# Designing a minibinder for a DUF2087 protein

A phenylalanine in a loop, next to helices rich in charged side chains, marks the binding site on this target, a DUF2087 domain-containing protein from Spirochaetota. An 86-residue minibinder faces the site with its second and third helices. All structures and binding outcomes here are computed from models of the complex, not measured.

Target sequence: MTFMENVENLKTIVNSDGIIIRWPKKKEEKRAVLEYLITKFEKGCKYSELEVNLIIKKWHSFGDHSLLRRELYDAFLMDRSPDCSEYWVHETE

Starting binder: PSERERQEAIERFKRLARELVERVRREGGGAVDEMLRAASDELVDPVRSYINAGMISKMDGFNIVMVFRQHAEELEREVEARRGLQ

Co-folded model of the target and the binder:
């Protein structure tokens, strides 16, 4: 699935204000939502868990920032320190 | 790494994902949720190392975690059904 196809699939999941309005069931749609959500974080920046939650809360409307935070981590888009005190955008070498 | 090496790593991780959930099924008793969380980390850590080493992609890692999730959800349903019978 190309990037442009992923954007088109997002139109029913992300509203015109850029807000994620539901968590999709299909694996490919989950990935597309997460790839979109990670763009709201700055590479090379370290965030506390609270800061991550606040950004996620800004960009979705279904009230489950803990789900989306775990999803970003499990998709290898976001890394965290072992004690979960710091989060950052995953950087491939 | 060759395409063959990549596919072999993916299949080994998918097998590990299944085996970790099976271990929790056998040993979890009343602590299944906590054990599944720990098992997830046992899977994610080495998958992350392989991604960082360029042996598999982030998409490969995502698909591996989804296999774990599928089996973990099945186990959670089994546990919930067992509680509903009591």

Each trial mutates the template, meaning the best binder so far, and is judged against it.

## 1. R48L and N63E

Are R48L and N63E together positive, negative or null for affinity? Strongly negative, by prediction. In helix 2, binder R48 packs against target Y73 and F76, hydrogen-bonds to the Y73 backbone and forms a salt bridge with D79. In helix 3, binder N63 hydrogen-bonds to target K27. The variant has no reliable pose. Leucine cannot make arginine's polar contacts, a plausible cause, but the two mutations are not separated.

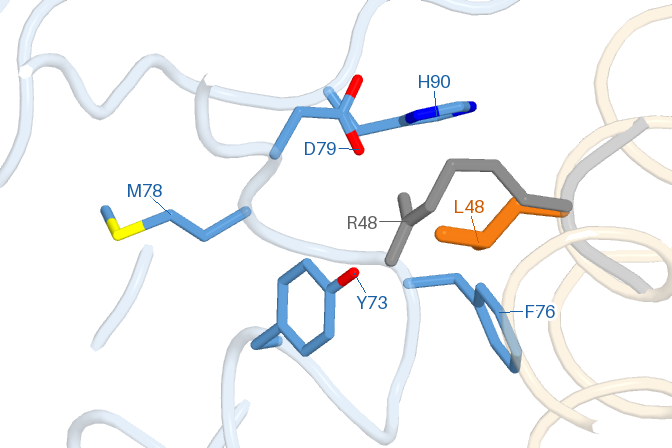
R48L laid onto the template's pose near target Y73, F76 and D79, with the old side chain gray, the new one orange and target residues blue. Dashes in these pictures mark polar contacts in a single prediction; the text counts only contacts that most of the models share.

## 2. K58F

Would K58F be expected to raise or lower binding? Lower it, most likely by a lot. Binder K58, in helix 3, lies against target F76 and H90. Another ring might seem a natural partner for them, yet the model finds no dependable placement for this binder. The position may need a flexible side chain with a polar tip.

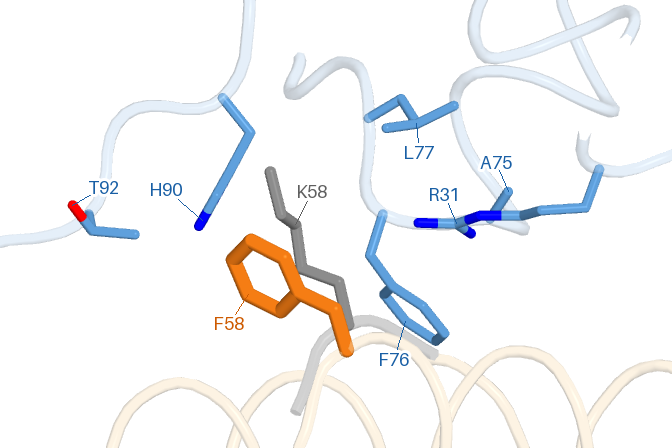
K58F near target R31, F76 and H90.

## 3. I51L and F62D

Do I51L and F62D leave binding better or worse? Much worse, the model predicts. Binder I51, in helix 2, touches target F76, while binder F62, in helix 3, rests on target K27, R31 and A75. No trustworthy complex emerges. Aspartate could complement the positive charges, but it gives up the ring's broad nonpolar surface. That is the more drastic change, though I51L may contribute.

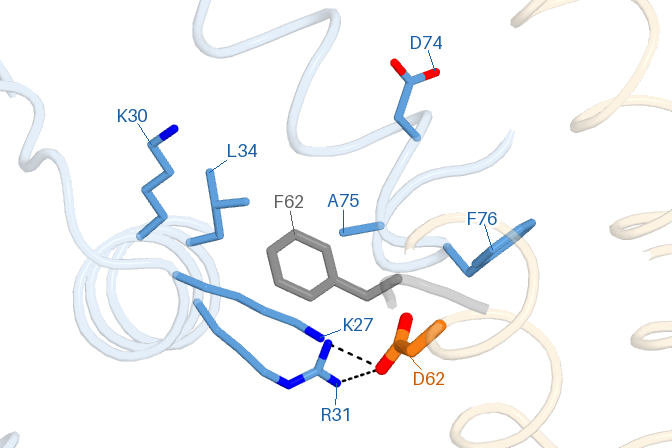
F62D near target K27, R31 and A75.

## 4. R48S

Is R48S deleterious to binding? Yes, it is predicted to be severely so. This mutation alone leaves the pose uncertain. Serine is uncharged and presumably too short to replace binder R48 against target Y73, F76 and D79.

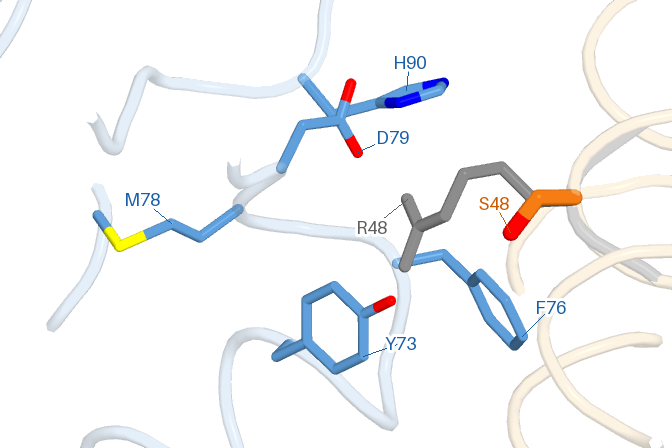
R48S laid onto the template's pose near target Y73, F76 and D79.

## 5. V44I and V47I

Do V44I and V47I reduce affinity? Yes, predicted affinity falls sharply. Both binder valines sit in helix 2 against target F76, and the variant cannot be placed with confidence. Isoleucine keeps the chemistry and adds only one carbon, which suggests that at least one position has little room to spare.

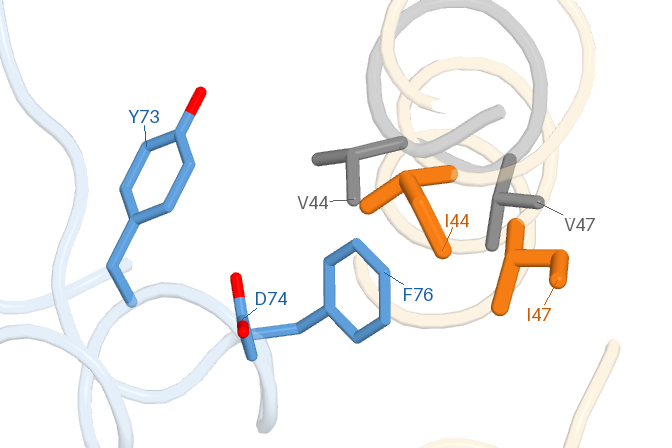
V44I and V47I laid onto the template's pose near target Y73, D74 and F76.

## 6. K58R

Is K58R positive, negative or null for affinity? Positive, most likely. Binder R58 keeps lysine's packing on target F76 and H90 and adds a hydrogen bond to the F76 backbone. Elsewhere, binder E73 gains a salt bridge with target K30. Arginine's broad, hydrogen-donating tip may suit the loop well enough to offset its nearness to positive target R31. K58R joins the template.

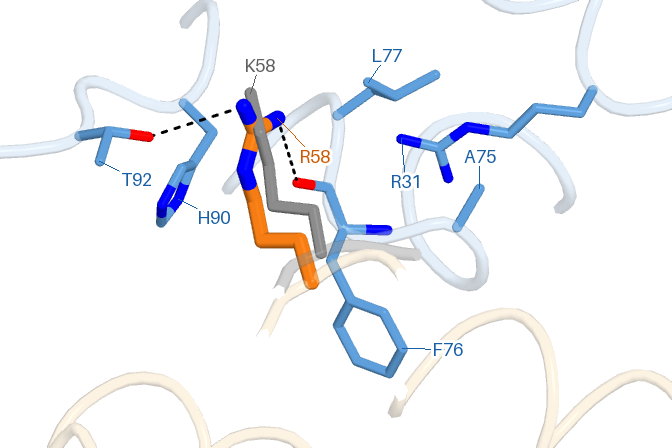
K58R near target R31, F76 and H90.

## 7. E42R and R58K

Would E42R with R58K be expected to raise or lower binding? Neither; it likely stays about the same. Binder position 42, in helix 2, makes no lasting contact either way. The restored K58 loses the backbone hydrogen bond but packs on target F76, H90 and E93.

Binder R37 now rests on target R70, while binder E73 loses target K30 and binder R48 loses a hydrogen bond to the target Y73 side chain. These shifts may offset each other, so arginine's advantage at 58 could depend on context. The template keeps R58.

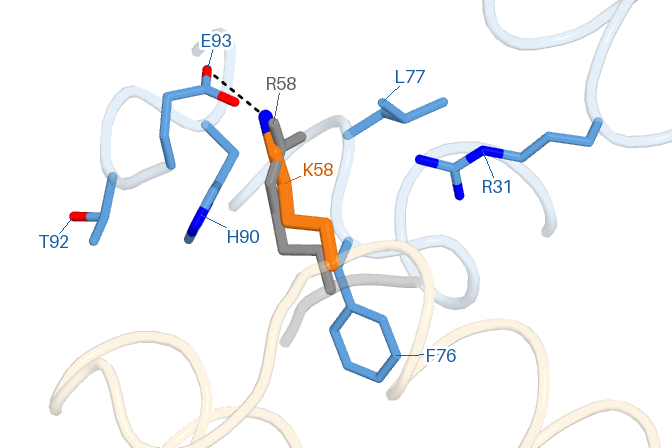
R58K near target F76, H90 and E93.

## 8. I51Q and R69N

Do I51Q and R69N leave binding better or worse? Far worse, by prediction, with no convincing pose. I51Q puts a polar amide against the target F76 ring. R69N, in helix 3, removes the charge that pairs with target E71 and D74, close to target R70. Either mutation could be responsible.

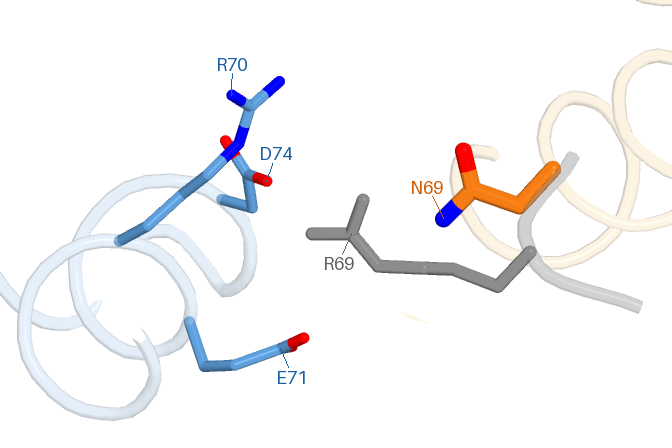
R69N near target R70, E71 and D74.

## 9. R37D and S40G

Are R37D and S40G deleterious to binding? No, the pair is predicted to be neutral. In helix 2 of the template, binder R37 only grazes target R70, and binder S40 grazes target R70 and D74. Their replacements merely brush R70, so there seems to be little lost or gained. Neither is kept.

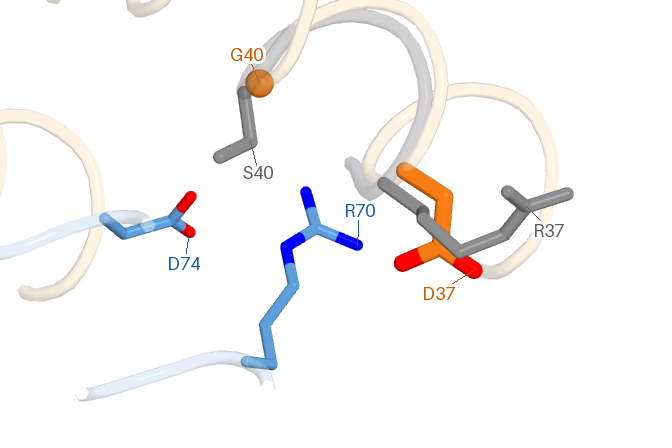
R37D and S40G near target R70 and D74.

## 10. V44A and E73H

Do V44A and E73H reduce affinity? Yes, modelled affinity drops steeply. Binder A44 hardly reaches target F76, where valine packs. In helix 3, binder H73 loses glutamate's salt bridge to target K30, and binder R48 also loses its hydrogen bond to the target Y73 side chain. Looser packing around F76 is a reasonable explanation, but V44A is not tested alone.

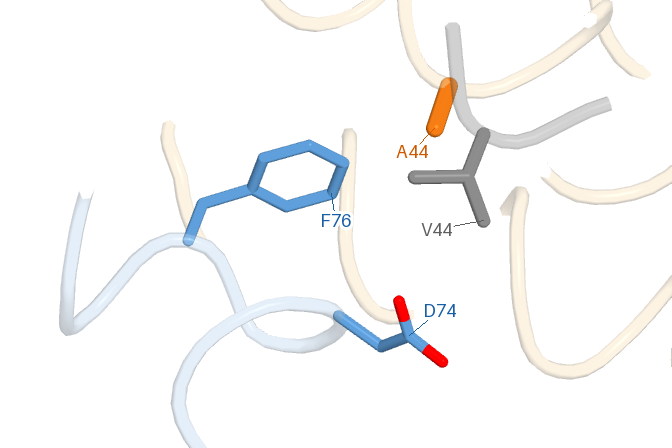
V44A near target D74 and F76.

## 11. R37D

Is R37D alone positive, negative or null for affinity? Null, most likely. A negative charge at binder position 37 should suit target R70, but the aspartate only skims it, as the arginine does. Complementary charges probably offer little without close contact. The template stays unchanged.

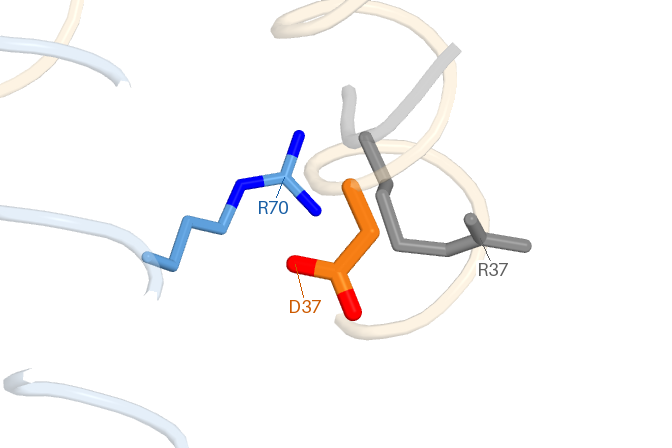
R37D near target R70.

## 12. R48L and R69Y

Would R48L with R69Y be expected to raise or lower binding? Lower it greatly, most likely, and the pose becomes unreliable. Leucine cannot supply the bonds from binder R48 to target Y73 and D79, and tyrosine cannot supply the salt bridges from binder R69 to target E71 and D74. Given trial 4, losing R48 may be enough, so this says little about tyrosine.

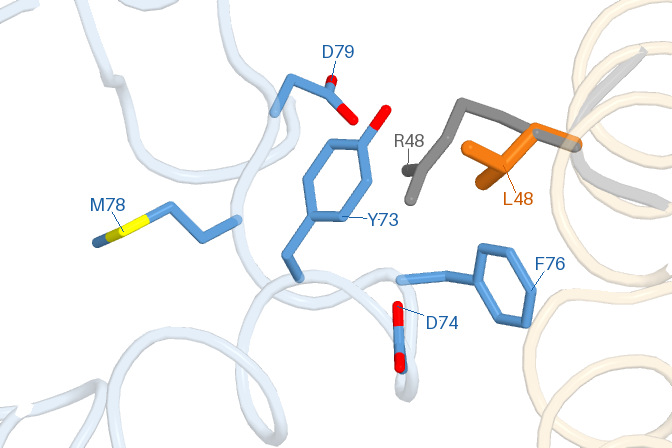
R48L laid onto the template's pose near target Y73, F76 and D79.

## 13. S40R, P46T and G84R

Do S40R, P46T and G84R leave binding better or worse? Better, the model predicts. Where serine makes only glancing contact, binder R40 forms salt bridges with target E71 and D74, despite lying near target R70. Binder positions 46, in helix 2, and 84, in helix 3, have no regular target contact before or after.

Binder R69 gives up target D74 and moves from near R70 to near K30, while binder E73 loses its salt bridge to target K30. The reach of R40 is the most visible explanation for the gain, though replacing a helical proline could also help. All three mutations enter the template.

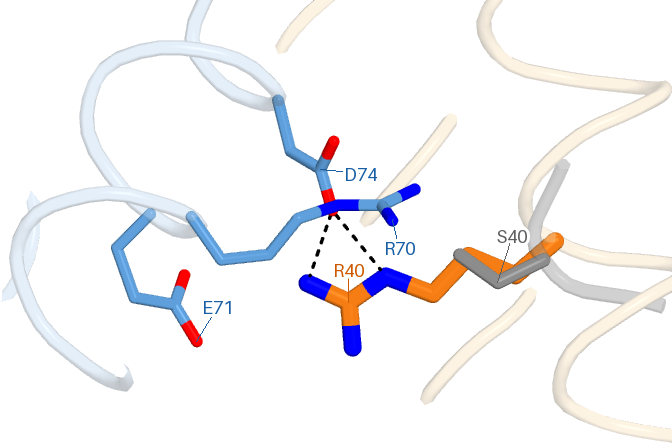
S40R near target R70, E71 and D74.

## 14. R48D and F62Y

Are R48D and F62Y deleterious to binding? Yes, heavily so in the prediction, which yields no secure pose. R48D puts a short, negative side chain where arginine pairs with negative target D79. F62Y adds a hydroxyl to the ring lying on target K27, R31 and A75. The charge reversal is the likelier cause, but it is not isolated.

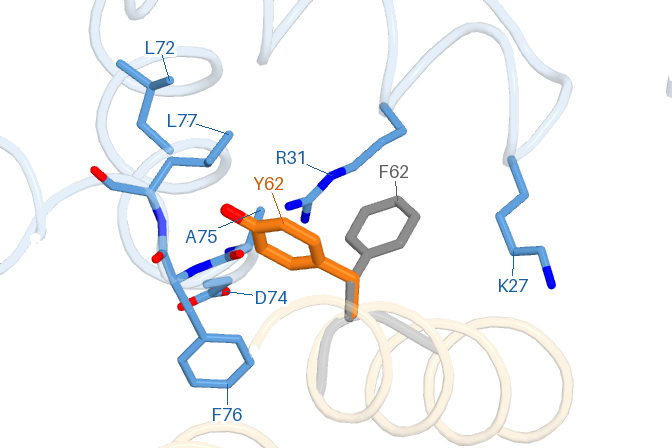
F62Y laid onto the template's pose near target K27, R31 and A75.

## 15. R48K

Does R48K reduce affinity? Yes, computed affinity decreases greatly. Binder K48 retains the salt bridge to target D79 and the packing on F76, but loses both packing and hydrogen bonding with target Y73. Positive charge alone thus appears insufficient. Arginine's flat guanidinium group can lie against a ring while donating hydrogen bonds in several directions, which lysine's amine cannot match.

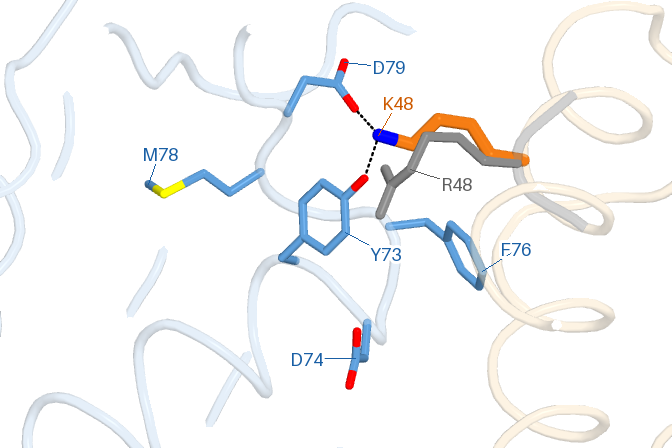
R48K near target Y73, F76 and D79.

## 16. R40Q, R58M and F62I

Are R40Q, R58M and F62I together positive, negative or null for affinity? Very negative, most likely, with no credible placement on the target. Glutamine removes the charge facing target E71 and D74, methionine removes the polar tip beside target F76 and H90, and isoleucine removes the ring against target K27, R31 and A75. The loss cannot be assigned to any one of them.

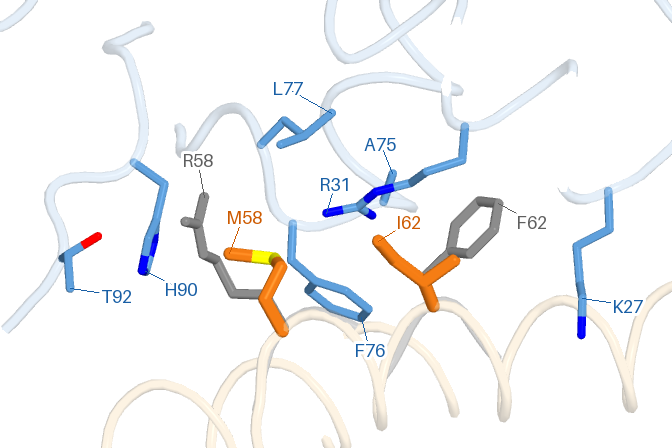
R58M and F62I laid onto the template's pose near target K27, R31, F76 and H90.

## 17. R48K and F62Y

Would R48K with F62Y be expected to raise or lower binding? Lower it substantially, most likely. Binder K48 again loses target Y73, while contacting F76, H90 and D79. Binder Y62 leaves target K27 and R31 and packs on D74 and A75.

The neighbors rearrange too: binder D41 trades target R70 for Y73 and R80, and binder R40 loses target E71. Since R48K alone is already predicted to be costly, tyrosine evidently offers no rescue, but its own effect remains uncertain.

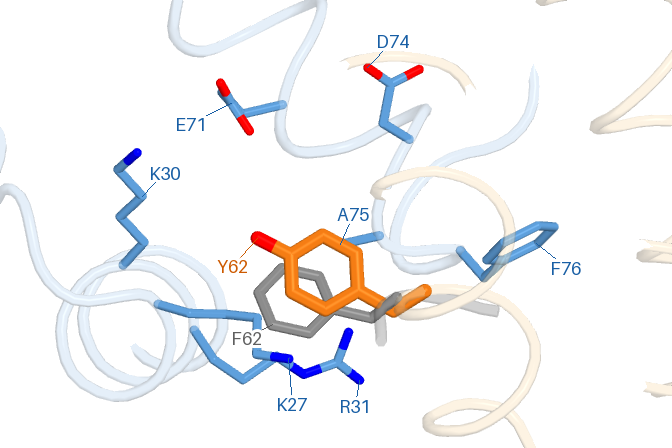
F62Y near target K27, R31, D74 and A75.

## 18. R37D and R69Q

Do R37D and R69Q leave binding better or worse? Better, by prediction. Binder R37 has no stable contact in this template, whereas D37 forms a salt bridge and a backbone hydrogen bond with target R70. Binder Q69 makes no lasting contact, giving up a salt bridge to target E71 but also an unfavorable approach to target K30. Binder R40 gains packing on target D74, although binder D41 comes close to that same negative residue.

R37D is neutral in trial 11, so any benefit from it seems to depend on its surroundings. With R40 serving the target's acids, R69 may have become dispensable. Neither mutation is isolated on this template, and both are kept.

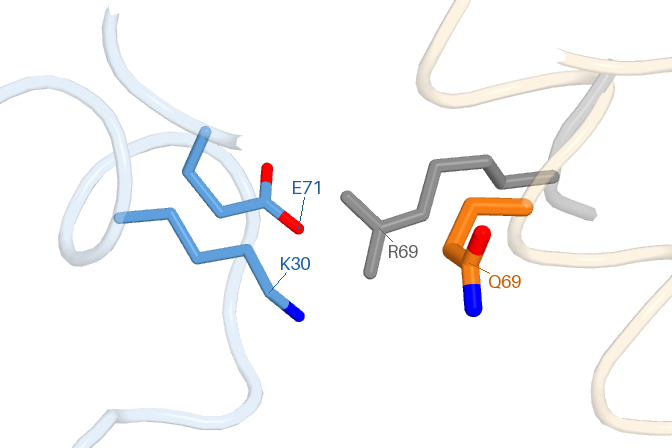
R69Q near target K30 and E71.

## The best design

The variant from trial 18 is the best overall. It carries R37D, S40R, P46T, K58R, R69Q and G84R, has a confidently modelled interface, and is predicted to bind far better than the starting design.

Final binder: PSERERQEAIERFKRLARELVERVRREGGGAVDEMLDAARDELVDTVRSYINAGMISRMDGFNIVMVFQQHAEELEREVEARRRLQ

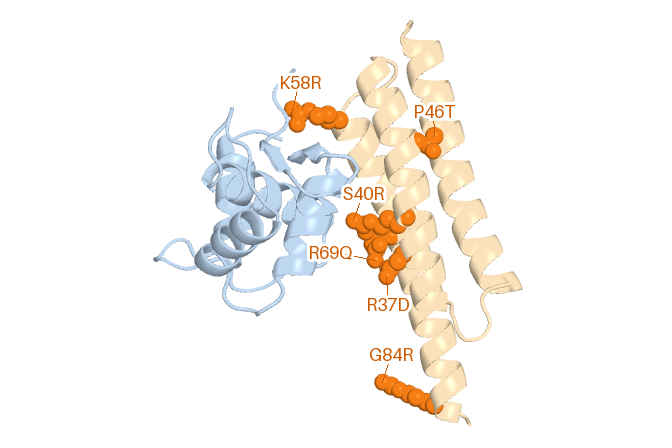
The whole final complex, with the target pale blue, the binder pale orange and side chains that differ from the start as orange spheres.

## What the target wants

The predictions favor a close nonpolar fit around target F76, supplied by binder V44, V47, I51 and V65. Variants that enlarge, shrink or add polarity to this cluster fare poorly, although each carries more than one mutation.

The clearest preference is for arginine at binder position 48, where it engages target Y73, F76 and D79 together. Even lysine falls well short. Position 58 favors a long, positive side chain against target F76 and H90, with arginine preferred, lysine workable and phenylalanine best avoided.

Binder F62, with M59, N63 and M66, covers the patch around target K27, R31 and A75. Phenylalanine is the safest choice at 62, though its replacements are never tested alone.

At the charged edge, the predictions favor binder D37 and D41 facing target R70, with binder R40 reaching target E71 and D74. In that arrangement, position 69 can be a neutral glutamine. This edge is where the models tolerate the most change, while the fit around F76 and the arginine at 48 are best left intact.